Supplementary Note: Substitutions in a Minibinder Against an NlpC/P60 Domain-Containing Protein

The binding site on this target poses a mixed chemical problem. Greasy side chains lie beside loops and a strand whose backbone is open to hydrogen bonding, and acidic side chains sit at the edge. A binder must cover the greasy surface without leaving the polar groups unpaired. The target is an NlpC/P60 domain-containing protein, from a family best known for enzymes that cut bacterial cell-wall peptides. All structures and effects described here are computed, with each complex predicted and then judged at its binding interface; none is measured.

Target sequence: MIHWAVKYIGKPWINGEYDCWGLVREIYKNELQIELSPIVTDATSLRDVFCEFRKSSNYNHLQEAFDFNDKNIVILTQNKYPCHVGVYCDADGGGVLHNMQGVGVVFQKLPELKMNGWQIMEILKYAANS
Starting minibinder sequence: SNIRVETEVREIKISEDTTIIIIIIIVRKGDGTTNHVQAIIVKEDKKGKQDLKFHTFTFKRDLPVEEVVDIVLDKILN

The predicted pose of the binder on its target:
């Protein structure tokens, strides 16, 4: 009976296999039974990863959300360019579960994200039937 | 160089009807420089509704598991 987000915390970051998008894919598969396609690129360039994400069929199934809801996809940036992605979790006043190079999977509340230089650029919800 | 993850769980009964579960997840860089720790406090009421609180700790040296747990529990329970 442990909250769904806890089992992901501490999983390692693995370039191209279990990076920021890899975590999102696993959550969607395990918790929502939604298969999101992989993004095949060199994850050492986060801007390139996000550019490929926006071109992908995964993005076509996503709609802009105006409010935070549990398991929404969140696009993050540290320097005005979209470069990172995570999953919103509404526990403890809300935060983002995300997989960072050199750290692994962590949950960070919205104020902590801001303190670490992260800004949320977009909130996206999955819409299987347009 | 490999990241290692250690998980510790503590259960604390506050009353007959209230239990707190503390999950401490310690993420260690294999080079011994930084421990990133997440503590999750799960409080469950009589109706089974869970309230979660997340705490983050960063230790700039590789501490023994029991020392990390003692520091985290002291901080959370006080």

The starting binder meets the target mainly through its β-strands. On strand 2, binder I23 rests on target I2 and binder I25 on target I9. On strand 3, binder I40 covers target V6 and I9, while binder Q38 touches I9, V106 and F107 and hydrogen-bonds to the F107 backbone. Strand 4 supplies Q50, bonded to the M1 backbone; L52, against H3; K53, in a salt bridge with D92; F54, against I9, D92 and F107, with its own backbone bonded to D92; and T56, bonded to E112. On strand 1, binder V5 lies against target G10.

Design 1 makes the substitutions V5T and E44A in the starting binder. Together they are predicted to stabilize the complex, and the design becomes the best so far. On strand 1, T5 stays against target G10 and adds a side-chain hydrogen bond to its backbone. Threonine is close to valine in size but carries a hydroxyl, which probably accounts for the new bond. Position 44, on strand 3, has no steady target contact before or after. Elsewhere, binder I40 loses its contact with target I9.

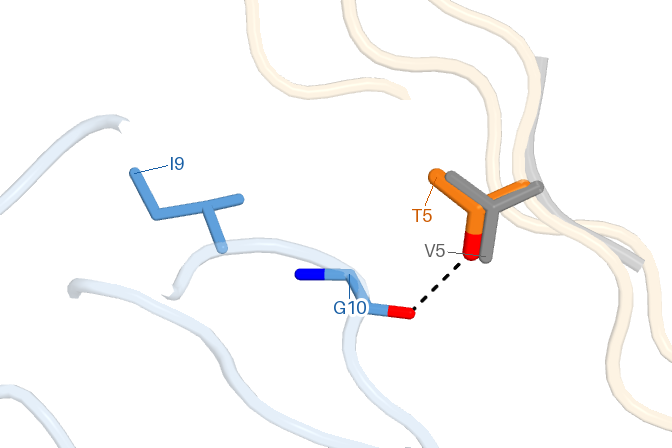
Close-up of V5T near target I9 and G10, with the old side chain in gray, the new one in orange and the target's residues in blue. The close-ups each come from a single predicted structure, whose polar contacts are dashed; only those that persist from model to model count as bonds in the text.

Design 2 combines I3R, T5V and I21V. The predicted effect is positive, and all three substitutions are carried forward. In the loop before strand 1, I3 rests on target G102 and V103; R3 instead hydrogen-bonds to the backbones of G10 and V103 and lies against P12. Arginine's long, polar side chain plausibly suits this exposed backbone better than isoleucine does. T5V gives up the bond to G10 and leaves only a glancing contact, while position 21, on strand 2, has no steady contact either way. Binder I23 and I40 both lose contact with target V6, so the gain comes despite some lost packing.

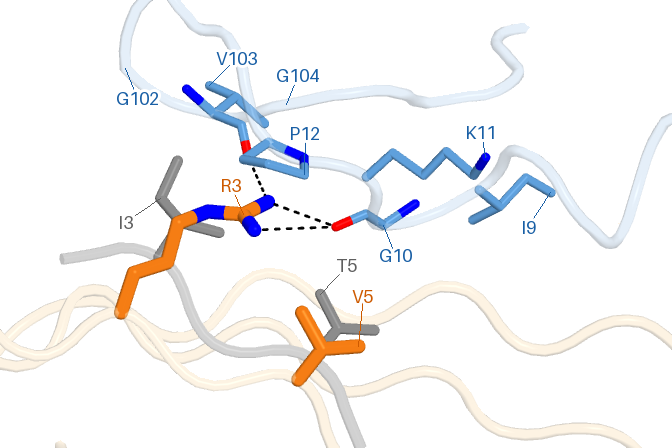
Close-up of I3R and T5V near target I9, G10, K11, P12, G102, V103 and G104.

Design 3 brings in Q50E and K53R, neighbors on strand 4. It is predicted to destabilize the complex strongly, so design 2 remains the best design so far. E50 keeps the hydrogen bond to the target's M1 backbone and also rests on M1. R53 still lies against target D92 but no longer forms the salt bridge that K53 made. Arginine keeps the positive charge, so its different shape may be what costs the pairing. The two substitutions are not separated, and a new contact between binder I40 and target V6 does not offset the harm.

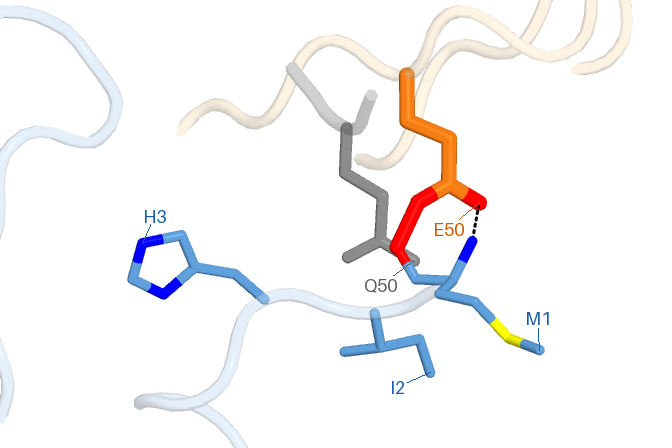
Close-up of Q50E near target M1, I2 and H3.

Design 4 carries E6T, K29E and T56S. The combination is predicted to be helpful and becomes the best design so far. On strand 4, T56 only grazes target F107 and E112 in the preceding design, whereas S56 hydrogen-bonds to E112. Serine's smaller side chain may let its hydroxyl settle more easily beside the glutamate. Position 6, on strand 1, has no steady contact, and K29, on strand 2, gives up only a slight touch on G102. Around them, binder R3 trades its contacts with G10, P12 and V103 for packing and a backbone bond at G102, and binder T7 gains a bond to the G10 backbone.

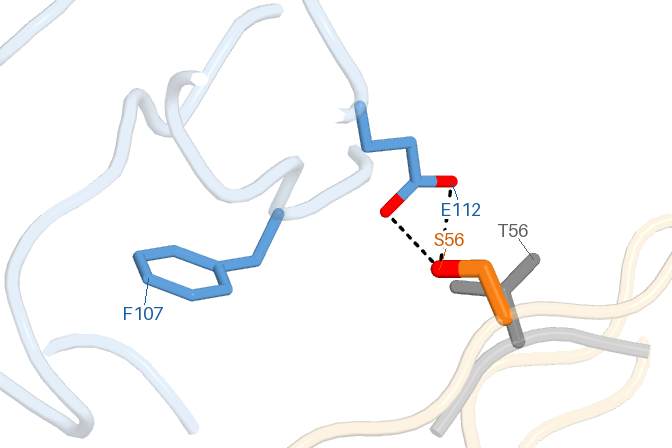
Close-up of T56S near target F107 and E112.

Design 5 tests I25W, Q50F and S56N. It is predicted to be very harmful and is set aside. W25, on strand 2, actually touches more of the target than I25 did: I9 and V106 as well as G10 and V103, plus a bond to the V103 backbone. On strand 4, however, F50 rests on M1, I2 and H3 without the bonds Q50 made to the M1 and I2 backbones, and N56 merely brushes E112. Phenylalanine has no polar side-chain group to replace glutamine's, a likely part of the cost. Binder R3, T7 and H36 also lose contacts, while V21 and L52 gain some.

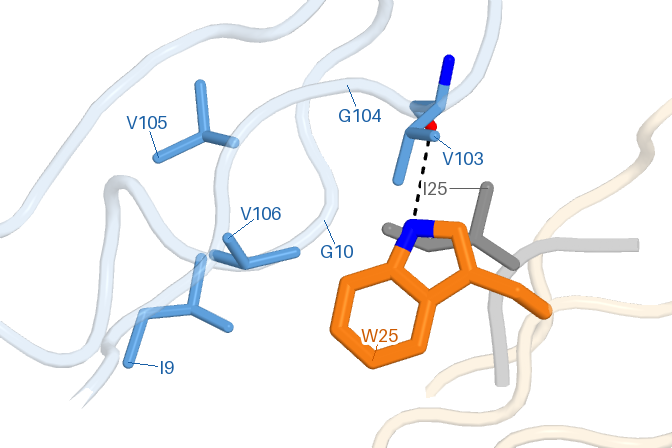
Close-up of I25W near target I9, G10, V103, G104, V105 and V106.

Design 6 joins I40V, on strand 3, to L52E and F54M, on strand 4. The predicted effect is strongly negative, and design 4 stays the best so far. Before the change, I40 covers target V6, L52 rests on H3, and F54 lies against D92 and F107 while its backbone bonds to D92 and K109. Afterward the model settles on no reliable arrangement, so new contacts cannot be read. Placing a charged glutamate where a greasy leucine sat is a plausible contributor, but the three changes are not separated.

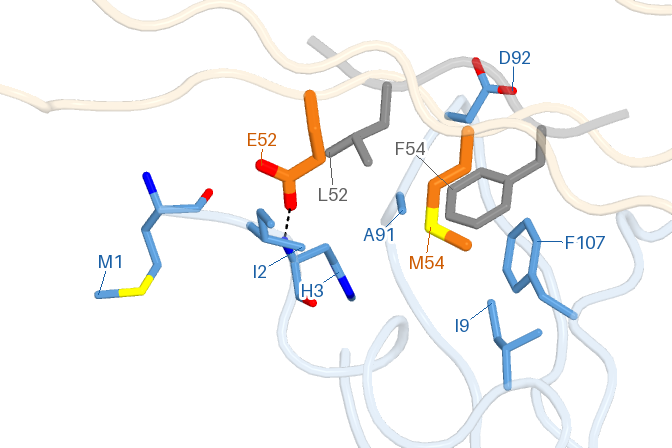
Close-up of F54M and L52E near target M1, I2, H3, I9, A91, D92 and F107.

Design 7 introduces I23N, Q50A and S56D. It is predicted to destabilize the complex by a large margin and is not kept. In the best design so far, I23 sits on target I9 from strand 2, Q50 bonds to the M1 and I2 backbones and rests on I2, and S56 bonds to E112. None of these can be traced in the new design, whose binding pose is uncertain. One likely difficulty is D56, which would bring a second negative charge toward E112. N23 and A50 may matter as much.

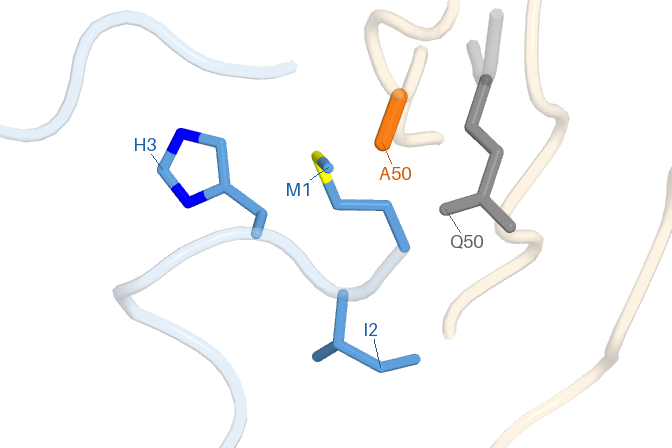
Close-up of Q50A near target M1, I2 and H3.

Design 8 contains V5Q, I25L, L52H and S56V. The complex is predicted to be much less stable, and the best design so far is unchanged. L25 moves from target G10 and V103 to I9. H52 keeps L52's contact with H3, adds I2 and bonds to the H3 backbone. Q5, like V5 before it, makes only a passing contact. V56 loses the bond to E112 and barely meets F107; valine lacks the hydroxyl that serine offers, which probably explains that loss. Binder R3 also loses its bond at G102, while F54 gains contact with I9.

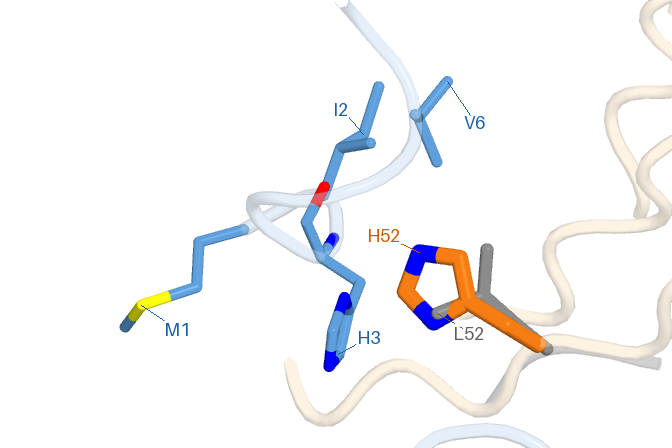
Close-up of L52H near target M1, I2, H3 and V6.

Design 9 makes the substitutions T19I, I23V, N35H and E66D. Together they are predicted to be helpful, and they define the new best design so far. On strand 2, I19 gains a contact with target I2, and V23 holds I23's place on I9 with a shorter side chain. Position 35, on strand 3, and position 66, on the helix, have no steady target contact before or after. Nearby, binder I40 regains target I9, Q50 adds a bond to the H3 backbone, and L52 reaches A91. The gain may reflect this broader coverage, though no single substitution can be credited.

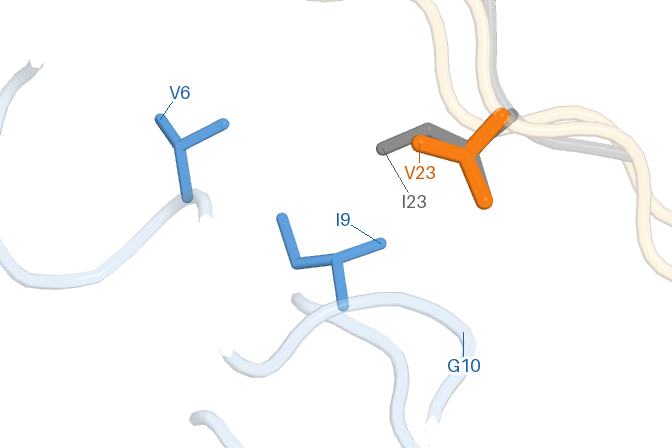
Close-up of I23V near target V6, I9 and G10.

Design 10 pairs T7V, on strand 1, with I19T and F54I. It is predicted to be harmful, so design 9 remains the best so far. V7 loses the hydrogen bond to the target's G10 backbone and keeps only a faint touch, as expected for a side chain with no polar group. T19 no longer reaches I2. I54 keeps F107 and a backbone bond to D92 but loses its packing on I9 and D92 and its backbone bond to K109. Binder V27, I40 and Q50 gain contacts with V103, V6 and M1, evidently too little to compensate.

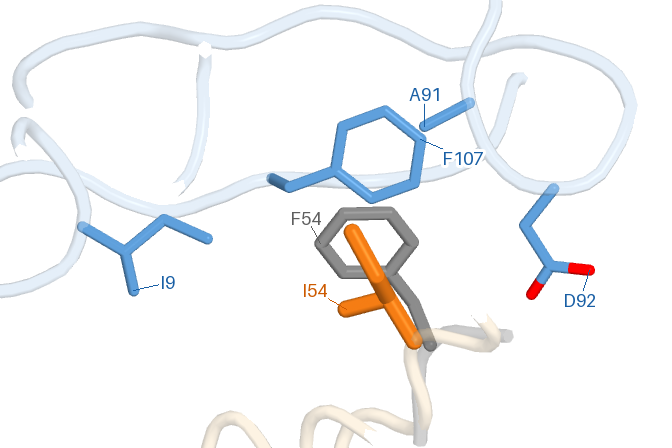
Close-up of F54I near target I9, A91, D92 and F107.

Design 11 combines R3T, I19T and H36Y. The predicted effect is negative, and the substitutions are not carried forward. T3 loses both the hydrogen bond to the G102 backbone and the packing there, probably because threonine is much shorter than arginine. T19 likewise gives up target I2. On strand 3, Y36 still lies against V103, as H36 did, so the contacts reveal no fault at that position. They do not show how the harm divides among the three.

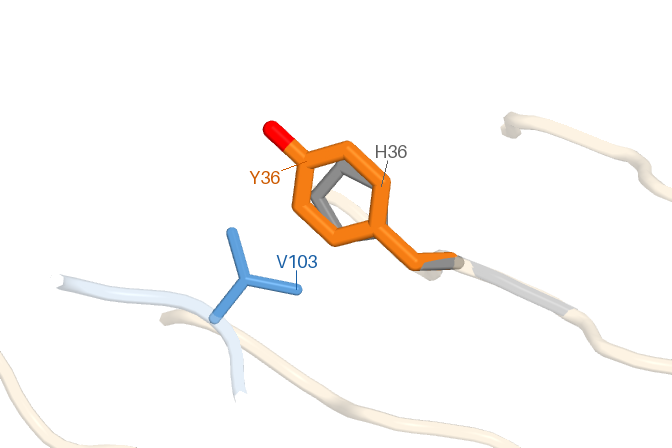
Close-up of H36Y near target V103.

Design 12 places Q50W beside K53R on strand 4. It is predicted to destabilize the complex, and design 9 keeps its standing. W50 retains a bond to the M1 backbone and rests on M1 and I2, but it loses both the packing and the backbone bond at H3. The large, mostly greasy indole is probably a poorer match than glutamine for this polar stretch of backbone. R53 holds the salt bridge with D92 but not K53's packing. Binder L52 gains V6, whereas I19 loses I2.

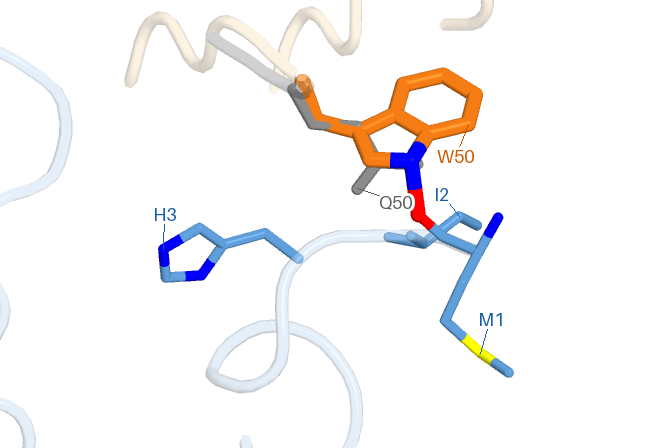
Close-up of Q50W near target M1, I2 and H3.

Design 13 assembles V27T, Q38Y, Q50M and F54K. A strongly harmful effect is predicted, and the design is dropped. In the best design so far, V27 barely reaches target G102, but the other three matter more visibly: Q38 meets I9 and V106 and bonds to the F107 backbone, Q50 holds M1, I2 and H3, and F54 covers I9, D92 and F107. The new model gives no dependable pose in which to follow them. Exchanging aromatic F54 for charged lysine probably suits the greasy I9 and F107 poorly, but it is only one of four changes.

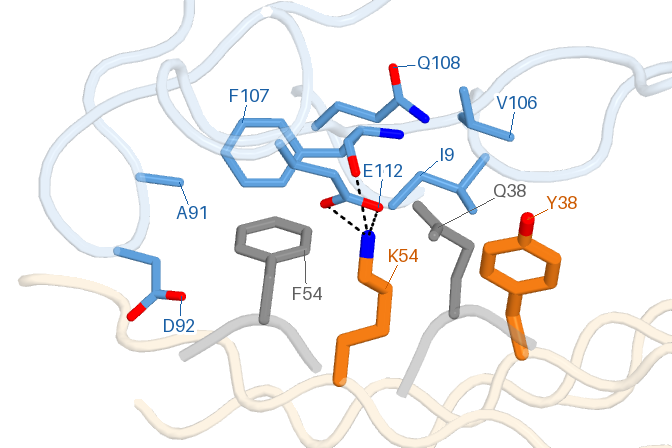
Close-up of F54K and Q38Y near target I9, A91, D92, V106, F107, Q108 and E112.

Design 14 applies I19F, Q38K and I40V. It is predicted to be far less stable than the best design so far, which stays in place. The whole binder shifts on the target. F19 leaves I2 for V6, and V40 only skims I9. K38 keeps V106 and gains a salt bridge with E112, as its positive charge allows, but loses I9 and the bond to the F107 backbone. That new charge pair evidently does not make up for the rest. Binder R3 loses G102, T7 bonds to the V103 backbone instead of G10, and V9 and V42 pick up G10 and V6.

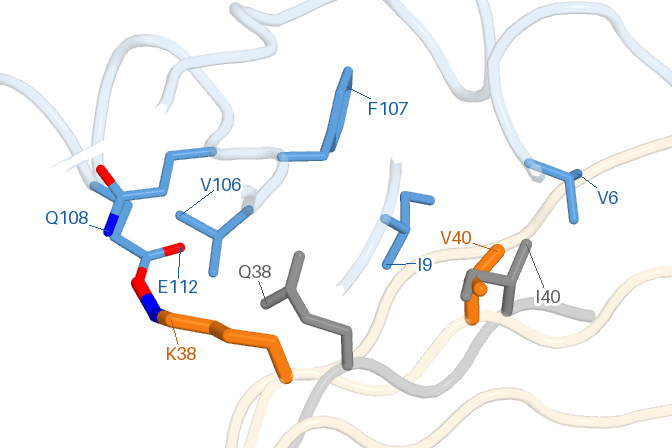
Close-up of Q38K and I40V near target V6, I9, V106, F107, Q108 and E112.

Design 15 includes I25F, L52N and F54P. The predicted effect is negative and large, leaving design 9 as the best so far. I25 had covered target G10 and V103, L52 had rested on H3 and A91, and F54 had combined packing on I9, D92 and F107 with backbone bonds to D92 and K109. No trustworthy pose replaces these contacts. Proline lacks the backbone N–H of other residues and fits poorly within a strand, so F54P is a plausible source of trouble, though not an isolated one.

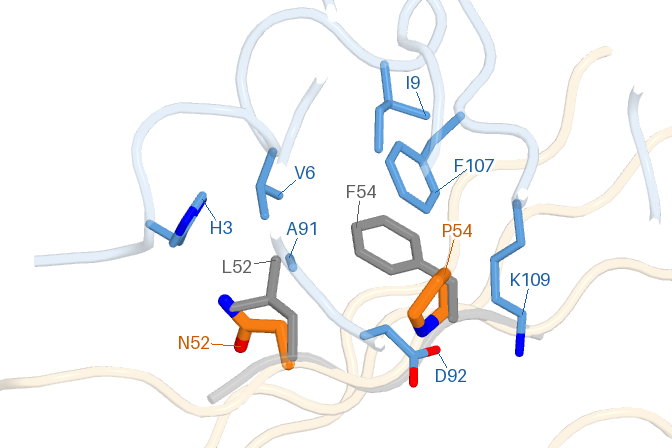
Close-up of F54P and L52N, with the variant laid onto the earlier design's pose, near target H3, V6, I9, A91, D92, F107 and K109.

Design 16 has two substitutions, Q38K and Q50V. They are predicted to be severely harmful together, and neither is kept. Both glutamines use their side chains to bond to target backbone, Q38 at F107 and Q50 at M1 and H3, while also packing on neighboring residues. The changed binder finds no well-defined place on the target. Valine cannot form side-chain hydrogen bonds, which probably hurts at position 50; the share due to K38 is unknown.

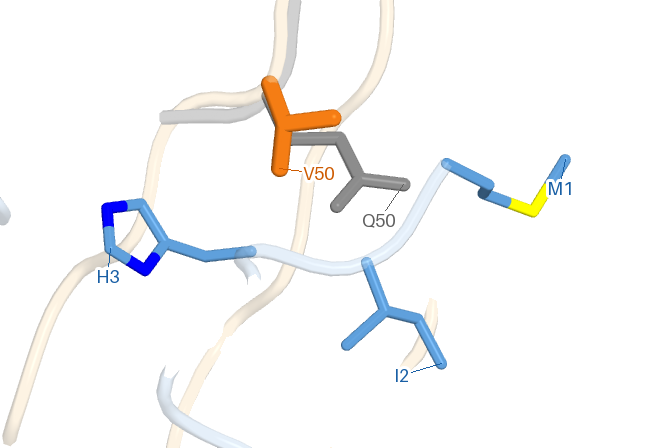
Close-up of Q50V near target M1, I2 and H3.

Design 17 alters the strand 1 side of the binder with R3D and E11M. The pair is predicted to be harmless, with no real change in stability, and design 9 is retained. D3 loses R3's packing and hydrogen bond at target G102, probably because aspartate is far shorter. M11 grazes I2 just as E11 did. The contact at G102 therefore seems dispensable in this setting, unless E11M brings a benefit that the contacts do not show.

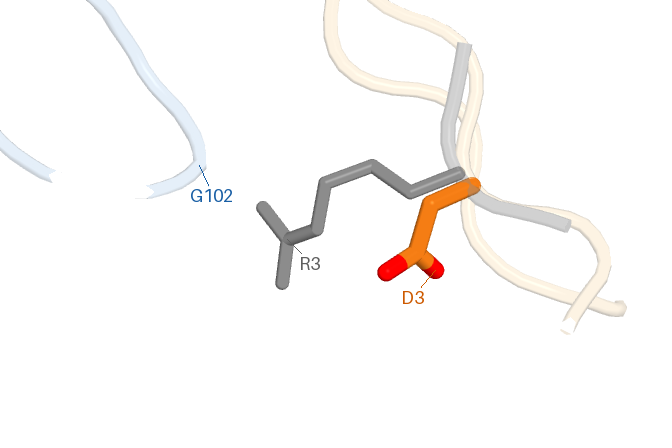
Close-up of R3D near target G102.

Design 18 unites V27I, Q38R and F54P. It is predicted to destabilize the complex greatly and goes no further. V27 had only a light touch on target G102, whereas Q38 and F54 both held the I9 and F107 region. The model offers no confident binding arrangement, so individual losses cannot be followed. R38 replaces a neutral side chain with a bulkier, charged one beside greasy I9 and V106, a possible cause alongside the proline at 54.

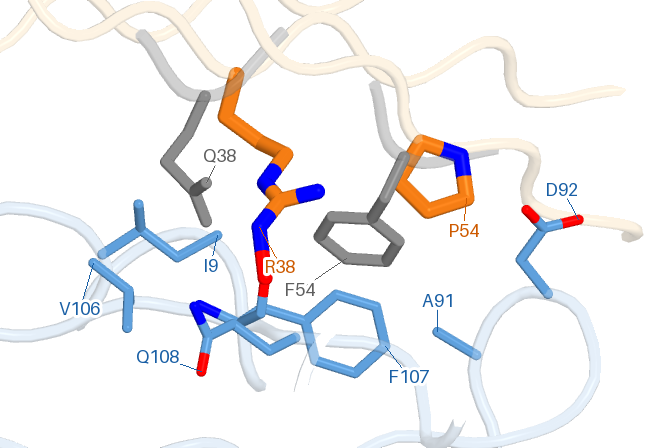
Close-up of Q38R and F54P near target I9, A91, D92, V106, F107 and Q108.

Design 19 gathers V9T, I19T, T58I and R61E. The predicted effect is essentially neutral, and the best design so far is not replaced. T19 loses the contact that I19 made with target I2, plausibly because threonine is smaller and more polar. Positions 9, on strand 1, 58, on strand 4, and 61, in a loop, have no steady target contact before or after. The I2 contact from position 19 thus appears to add little here, unless another substitution masks its loss.

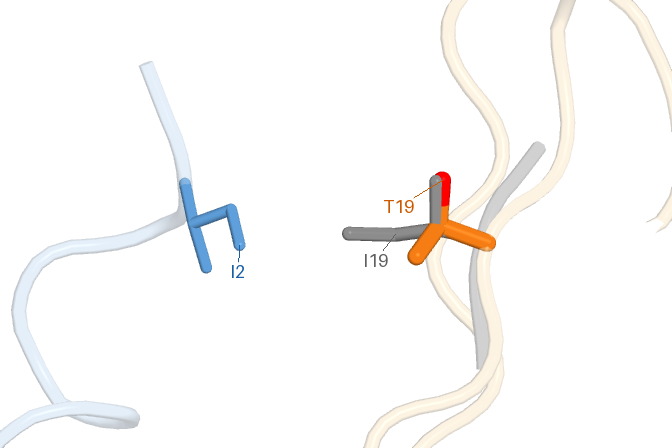
Close-up of I19T near target I2.

Design 9 is the overall best, and it is predicted to form a far more stable complex than the starting binder, with a confident interface.

Final minibinder sequence: SNRRVTTEVREIKISEDTIIVIVIIIVREGDGTTHHVQAIIVKADKKGKQDLKFHSFTFKRDLPVDEVVDIVLDKILN

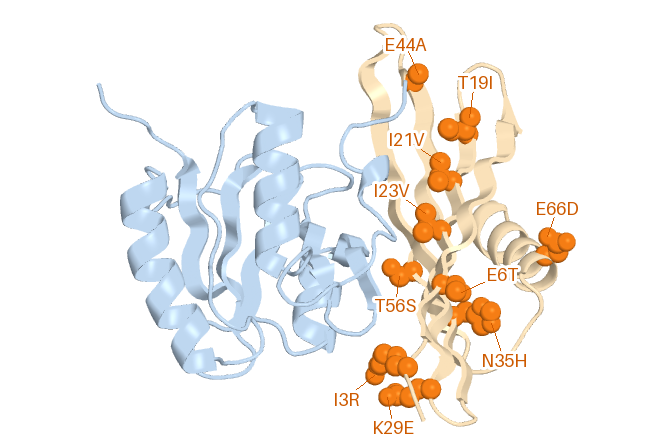
The whole final complex, with the target in pale blue, the binder in pale orange and the side chains that differ from the start shown as orange spheres.

What this target wants, as far as the predictions go, is a greasy core framed by well-placed polar side chains. Because every design combines substitutions, these lessons describe what the predictions favor, not proven effects of single residues.

Strand 4 carries much of the interface. Position 50 favors glutamine, which packs on I2 and H3 while bonding to the M1 and H3 backbones; every replacement tried, whether acidic, greasy or aromatic, comes in a harmful design. Position 54 favors phenylalanine against I9, D92 and F107, and proline, lysine and smaller greasy side chains are best avoided. Leucine suits position 52, beside H3 and A91, better than the polar replacements tried. Lysine at 53 pairs with D92; arginine appears only in harmful designs, always with a change at 50, so its own effect is unclear. Serine at 56 is favored for its bond to E112.

On strand 3, position 38 favors a neutral glutamine that bonds to the F107 backbone and meets I9 and V106. Lysine, arginine and tyrosine all accompany large losses, even when lysine pairs with E112. Isoleucine at 40 covers I9, and shortening it to valine appears only in poor designs.

On strand 2, position 25 favors isoleucine against G10 and V103, over larger aromatics or leucine. Position 23 accepts valine against I9, while asparagine there appears in a poor design. On strand 1, threonine at 7 is favored for its bond to the G10 backbone.

Other positions are more forgiving or less certain. Valine and threonine at position 5 each appear in improved designs. Arginine at 3 arrives with a gain, yet aspartate later costs nothing noticeable. Isoleucine at 19 also arrives with a gain, but threonine can replace it in a neutral design. The safest course is to preserve the greasy contacts and backbone bonds of strands 2 to 4, and to explore changes where the binder hardly meets the target.